# Point mutations in an antibody Fv against a B3 domain-containing protein

Target sequence: MDTDQGKNIVLLGDKPLAAEFHRQSFFKVLLCDANFEQVRIPSGFLLHAQVTEEPFGVRTLTGPSGHKWKVKLSIEGKNIYIKDGWQRFYRENSLKDYDFLVFRQCGNFNFDVQIFDKRGVEKTNR

Starting Fv: VH: QVQLVESGGGLVKPGGSLRLSCAASGFTFSDSVMSWVRQAPGKGLEWVGRIWSEDAGGTTDYAAPVKGRFTFSRDDSKNTLYLQMSSLKTEDTALYYCTTKLYDEGSGGRRFEYWGQGTLVTVSS VL: DIQMTQSPSSLSASVGDRVTITCRASQSIYRFLNWYQQKPGKAPKFLIYAANNLAGGVPSRFRGSGSGTDFTLTISSLQPEDFATYYCQQSFYEKWTFGQGTKVEIK

The target is a B3 domain-containing protein from Forsythieae, and the sequence may cover only one domain. Numbering runs sequentially along each chain, not by an antibody scheme. All structures and binding effects here are model predictions, not experimental findings.

The site centers on the target loop from Val51 to Gly57, where Glu53 and Glu54 lie among mostly nonpolar neighbors. Helical Leu46 and a patch formed by Ile75, Gly77, Lys78 and Ile80 flank it. The heavy chain meets Glu53, Glu54 and Phe56 through Val58, while the light chain spans the loop and both flanks. Each mutant is compared with the parent, the best design at that point.

## Light-chain Y93W

Y93W, in CDR-L3, is predicted to be severely damaging and is dropped. Tyr93 rests against target Ile75 and hydrogen-bonds to the backbone of Gly77. The mutant has no reliable modelled pose, so its contacts cannot be read. Tryptophan is broader and lacks the hydroxyl, and it may fit neither the space nor the hydrogen bond.

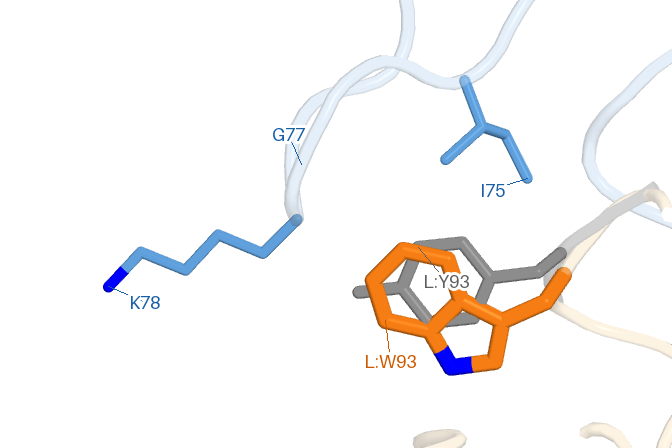
Light-chain Y93W near target Ile75, Gly77 and Lys78, with the old side chain gray, the new one orange and target residues blue. Only one of the repeated predictions is pictured each time, with dashes for its possible hydrogen bonds; some don't hold up in repeat predictions, and the text doesn't count them.

## Heavy-chain G106P

G106P leaves predicted binding about the same, and the parent stays. Neither glycine nor proline at this CDR-H3 position keeps a consistent contact with the target. Proline restricts the backbone, but any stiffening here brings no evident benefit.

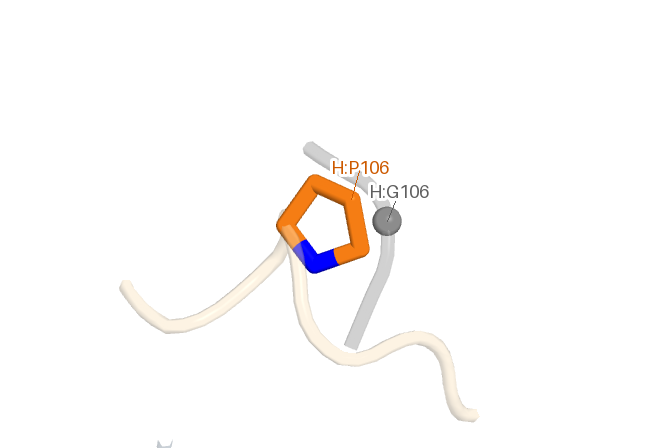
Heavy-chain G106P, with the old binder overlaid on the new pose and no target residue near enough to draw.

## Heavy-chain A56E

A56E, in CDR-H2, is predicted to be tolerated, with no gain to carry forward. Glutamate lies against target Val58 as alanine does, probably through its methylene groups, and finds no charged partner. Light-chain Ala50 loses contact with target Thr52, and light-chain Trp96 with Phe56, at no apparent net cost.

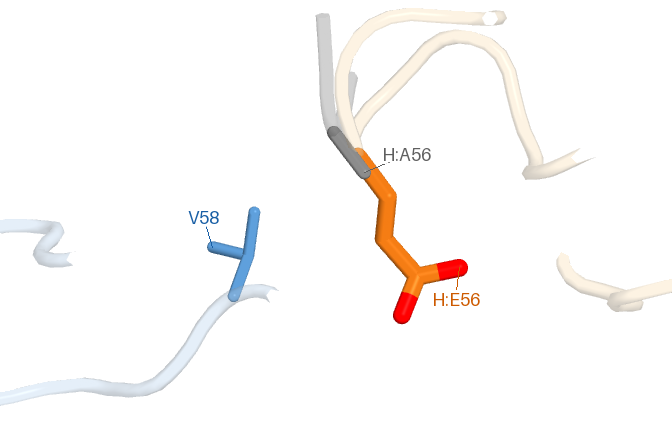
Heavy-chain A56E beside target Val58.

## Heavy-chain G108L

G108L is expected neither to help nor to hurt, and is not kept. Gly108 in CDR-H3 has no stable contact, whereas leucine reaches target Phe21 and Gln50. Heavy-chain Lys101 also gains packing against target Glu54. The added contacts may be too peripheral to matter, or may be offset by losing glycine's backbone freedom.

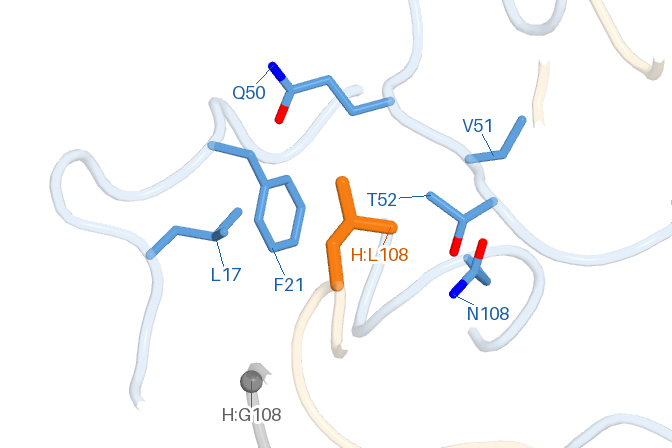
Heavy-chain G108L near target Leu17, Phe21, Gln50, Val51, Thr52 and Asn108, with the old binder overlaid on the new pose.

## Heavy-chain D55S

The modelled interaction gets weaker with D55S, so Asp55 stays in CDR-H2. Both aspartate and serine only graze target Lys70, yet the pose moves. Light-chain Ala50 leaves target Thr52, and light-chain Trp96 replaces Ser91 against target Glu54. The contacts at position 55 do not explain the loss, although attraction between aspartate and lysine could help orient the Fv even without close contact.

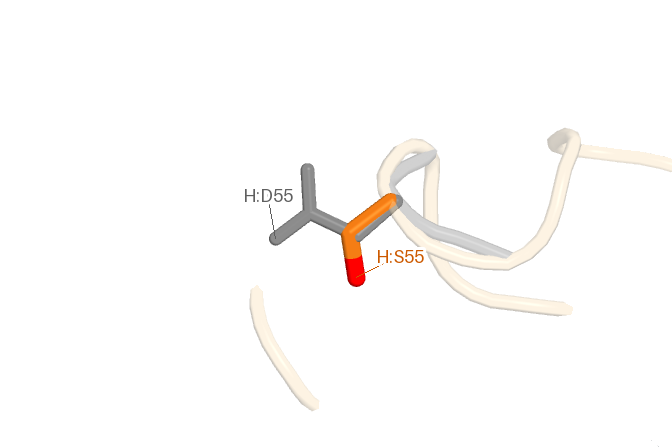
Heavy-chain D55S, with the old binder overlaid on the new pose and no target residue within drawing range.

## Heavy-chain K101I

K101I is predicted to bind about as well as the parent and is set aside. Lys101 in CDR-H3 forms a salt bridge with target Glu54, which isoleucine hardly reaches. Light-chain Trp96 picks up contact with that glutamate. This may compensate, or the bridge may contribute little once the cost of stripping water from its charges is paid.

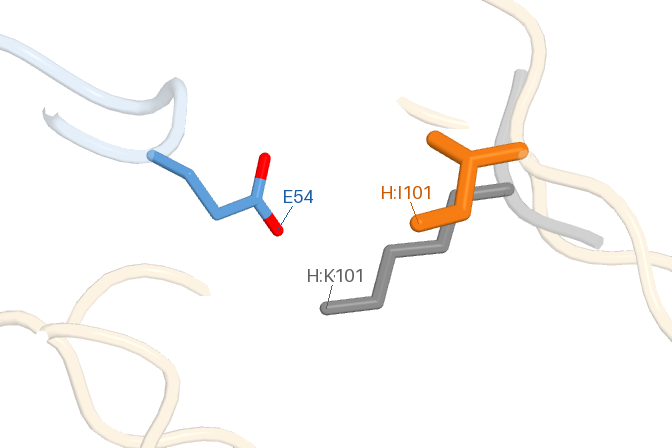
Heavy-chain K101I beside target Glu54.

## Light-chain R31M

R31M, in CDR-L1, is expected to help, and this mutant becomes the parent. Arg31 hydrogen-bonds to the backbone of target Ala49, while methionine instead packs against Val51. Light-chain Phe32 gains contact with target Leu46, and light-chain Tyr30 loses Leu47. A flexible, uncharged side chain appears to suit this hydrophobic surface well enough to outweigh the lost hydrogen bond.

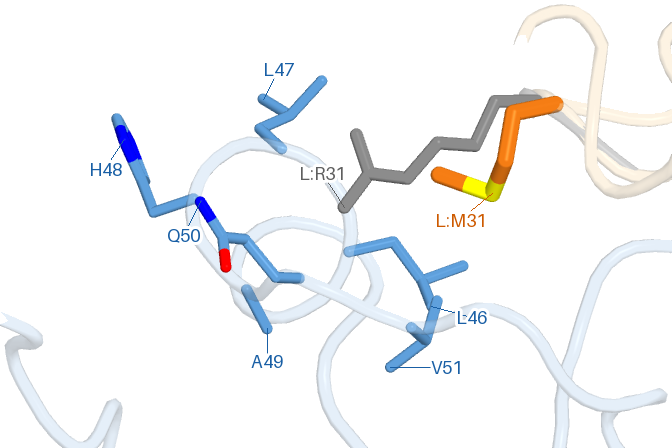
Light-chain R31M alongside target residues Leu46 through Val51.

## Light-chain S91F

Adding S91F makes the Fv more likely to bind, by the model, and R31M/S91F is the new parent. Ser91 in CDR-L3 now only brushes target Glu54, Pro55 and Phe56. Phenylalanine lies along Thr52, Glu53 and Glu54, plausibly filling space that serine leaves open. Polar residues still offer backbone and aliphatic atoms for a ring to cover. The gain comes despite the loss of a salt bridge that heavy-chain Arg111 makes with target Glu54 in the R31M design.

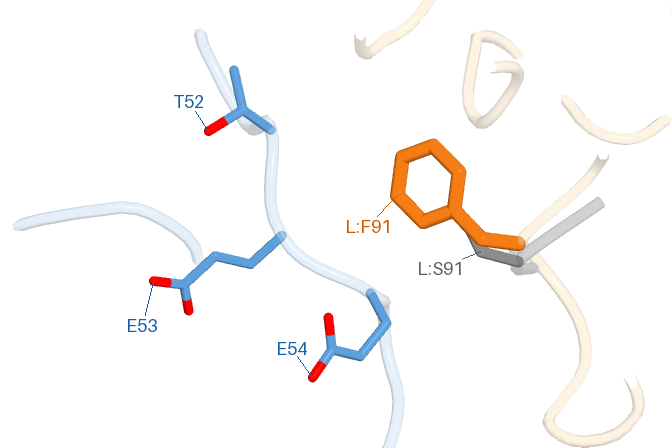
Light-chain S91F beside target Thr52, Glu53 and Glu54.

## Light-chain F32N

F32N is predicted to bind far worse, and the parent is unchanged. Phe32 in CDR-L1 sits among target Leu46, Val51, Pro55 and Phe109. Asparagine trades all of this for a hydrogen bond to the backbone of Glu53. The pose shifts and light-chain Met31 loses target Leu46 and Val51, though heavy-chain Tyr103 gains Glu53. The ring seems to anchor CDR-L1 in a hydrophobic cluster that a small amide cannot fill.

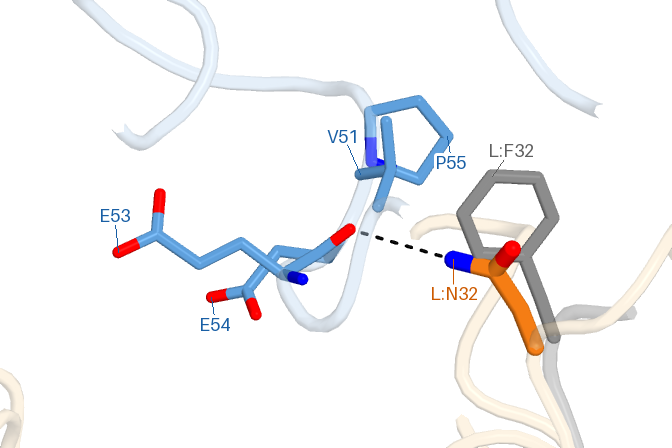
Light-chain F32N near target Val51, Glu53, Glu54 and Pro55, with the old binder overlaid on the new pose.

## Heavy-chain A56E in the R31M/S91F parent

In this background, A56E again makes little predicted difference and is not retained. Alanine and glutamate both make only marginal contact with target Val58, and heavy-chain Trp52 loses its contact with target Gly57. Position 56 probably lies at the rim, where a charge can stay in solvent.

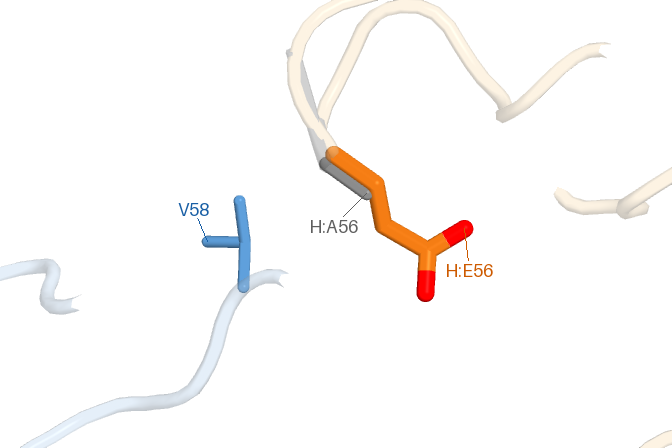
Heavy-chain A56E in the R31M/S91F background, beside target Val58.

## Light-chain F91L

F91L is expected to hurt, so Phe91 stays. Leucine keeps contact with target Glu54 but not Thr52 or Glu53, and the pose changes. Heavy-chain Arg111 regains its salt bridge with Glu54, light-chain Trp96 packs against the same residue, and heavy-chain Tyr103 meets Glu53, but these gains fall short. Since phenylalanine outperforms both serine and leucine, its reach and flat face probably matter beyond hydrophobicity alone.

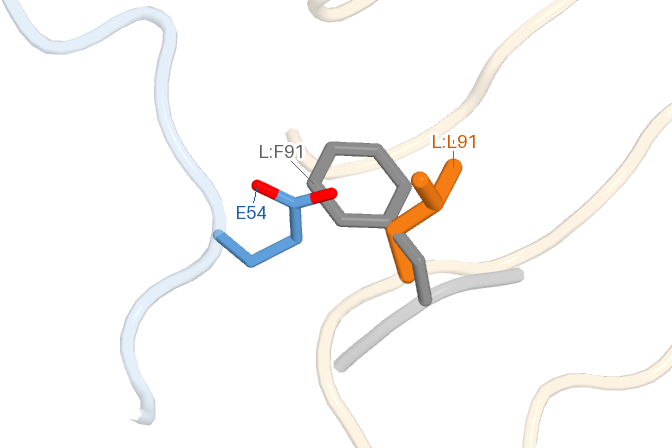
Light-chain F91L beside target Glu54, with the old binder overlaid on the new pose.

## Light-chain A50L

With A50L, in CDR-L2, the Fv is less likely to bind, by the model, and the mutation is discarded. Leucine contacts target Thr52 just as alanine does, but the pose is displaced. Light-chain Tyr49 loses Thr52 and light-chain Met31 loses Leu46 and Val51, while light-chain Tyr93 adds packing against Gly77. The larger side chain may act as a wedge that lifts its neighbors off the target.

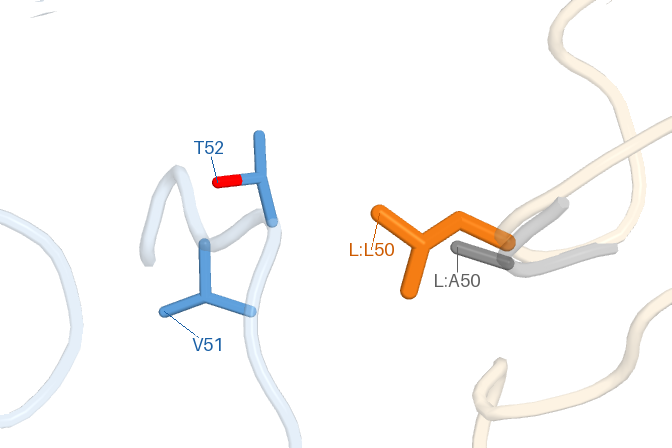
Light-chain A50L near target Val51 and Thr52, with the old binder overlaid on the new pose.

## Light-chain W96Y

W96Y is predicted to be advantageous, making R31M/S91F/W96Y the parent. Trp96 in CDR-L3 has only glancing contact with target Phe56 in the preceding design, whereas tyrosine packs against it. Heavy-chain Tyr103 also gains packing against target Glu53 and a hydrogen bond to Glu54. The smaller ring may let the target loop settle more closely between the two chains.

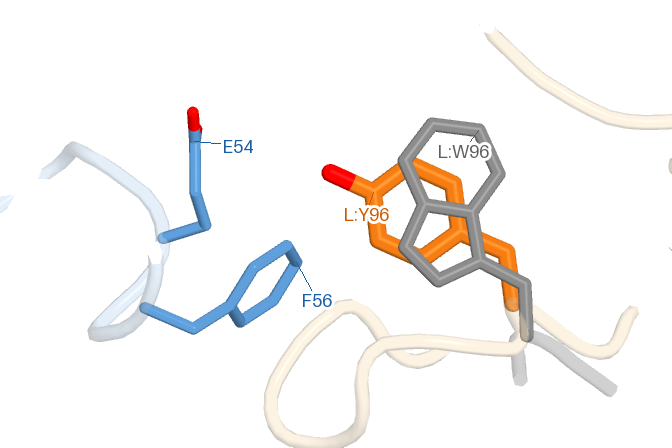
Light-chain W96Y beside target Glu54 and Phe56.

## Heavy-chain G106H

G106H leaves the modelled interaction essentially unchanged and is not adopted. Gly106 just skims target Glu20, and histidine holds no lasting contact. Heavy-chain Tyr103 loses its hydrogen bond to target Glu54 without a clear penalty, which suggests that this bond is not the main benefit of W96Y. As with proline, position 106 appears to contribute little.

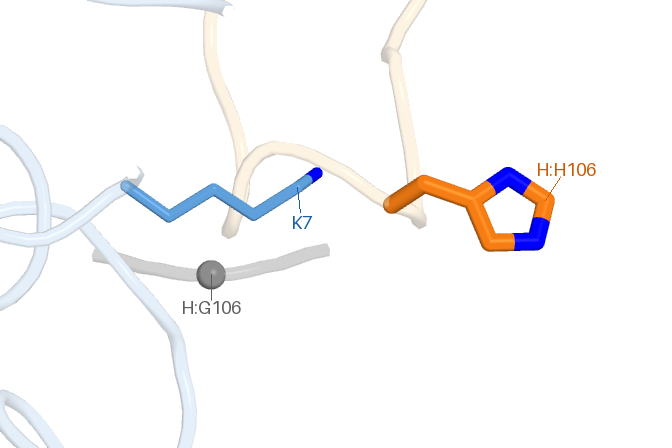
Heavy-chain G106H near target Lys7, with the old binder overlaid on the new pose.

## The resulting design

The best design carries light-chain R31M/S91F/W96Y and an unchanged heavy chain. It is predicted to bind far better than the starting Fv, with a confidently modelled interface.

Final Fv: VH: QVQLVESGGGLVKPGGSLRLSCAASGFTFSDSVMSWVRQAPGKGLEWVGRIWSEDAGGTTDYAAPVKGRFTFSRDDSKNTLYLQMSSLKTEDTALYYCTTKLYDEGSGGRRFEYWGQGTLVTVSS VL: DIQMTQSPSSLSASVGDRVTITCRASQSIYMFLNWYQQKPGKAPKFLIYAANNLAGGVPSRFRGSGSGTDFTLTISSLQPEDFATYYCQQFFYEKYTFGQGTKVEIK

In this model, heavy-chain Asp55 forms a salt bridge with target Lys70, consistent with the predicted cost of D55S. Light-chain Met31 rests on target Leu46, and light-chain Asn52 and Asn53 reach target Lys15.

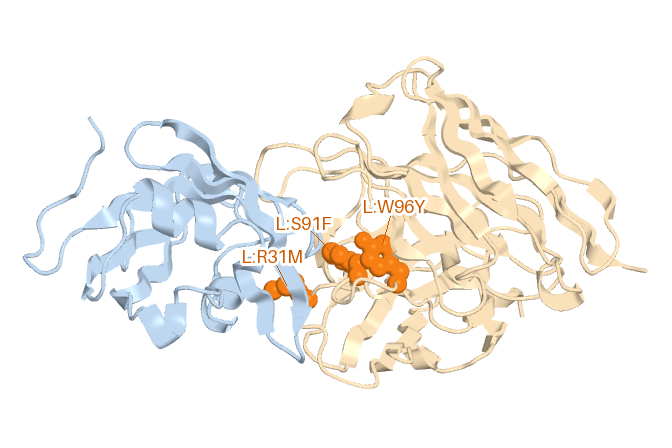
The final complex, with the target pale blue, the Fv pale orange and the side chains that differ from the start as orange spheres.

## What the predictions favor at this site

The predictions favor light-chain aromatics sized to the target surface. Phe32 fills the cluster of Leu46, Val51, Pro55 and Phe109, and Tyr93 meets Ile75 and Gly77; the replacements tried at these positions carry the largest predicted penalties. Phe91 covers Thr52 through Glu54, and Tyr96 meets Phe56. Light-chain position 31 favors nonpolar methionine over arginine, and position 50 favors small alanine against Thr52. Light-chain Phe92 and heavy-chain Arg50 and Trp52 also pack against the target, but are untested.

On the heavy chain, the model prefers an acidic residue at position 55, near target Lys70. The substitutions tried at 56, 101, 106 and 108 change little, and salt bridges to target Glu54 appear dispensable despite the loop's acidity. The changes to avoid, by these predictions, are a small polar residue at light-chain 32, tryptophan at 93 or 96, a side chain with less reach at 91, added bulk at 50, and loss of the charge at heavy-chain 55.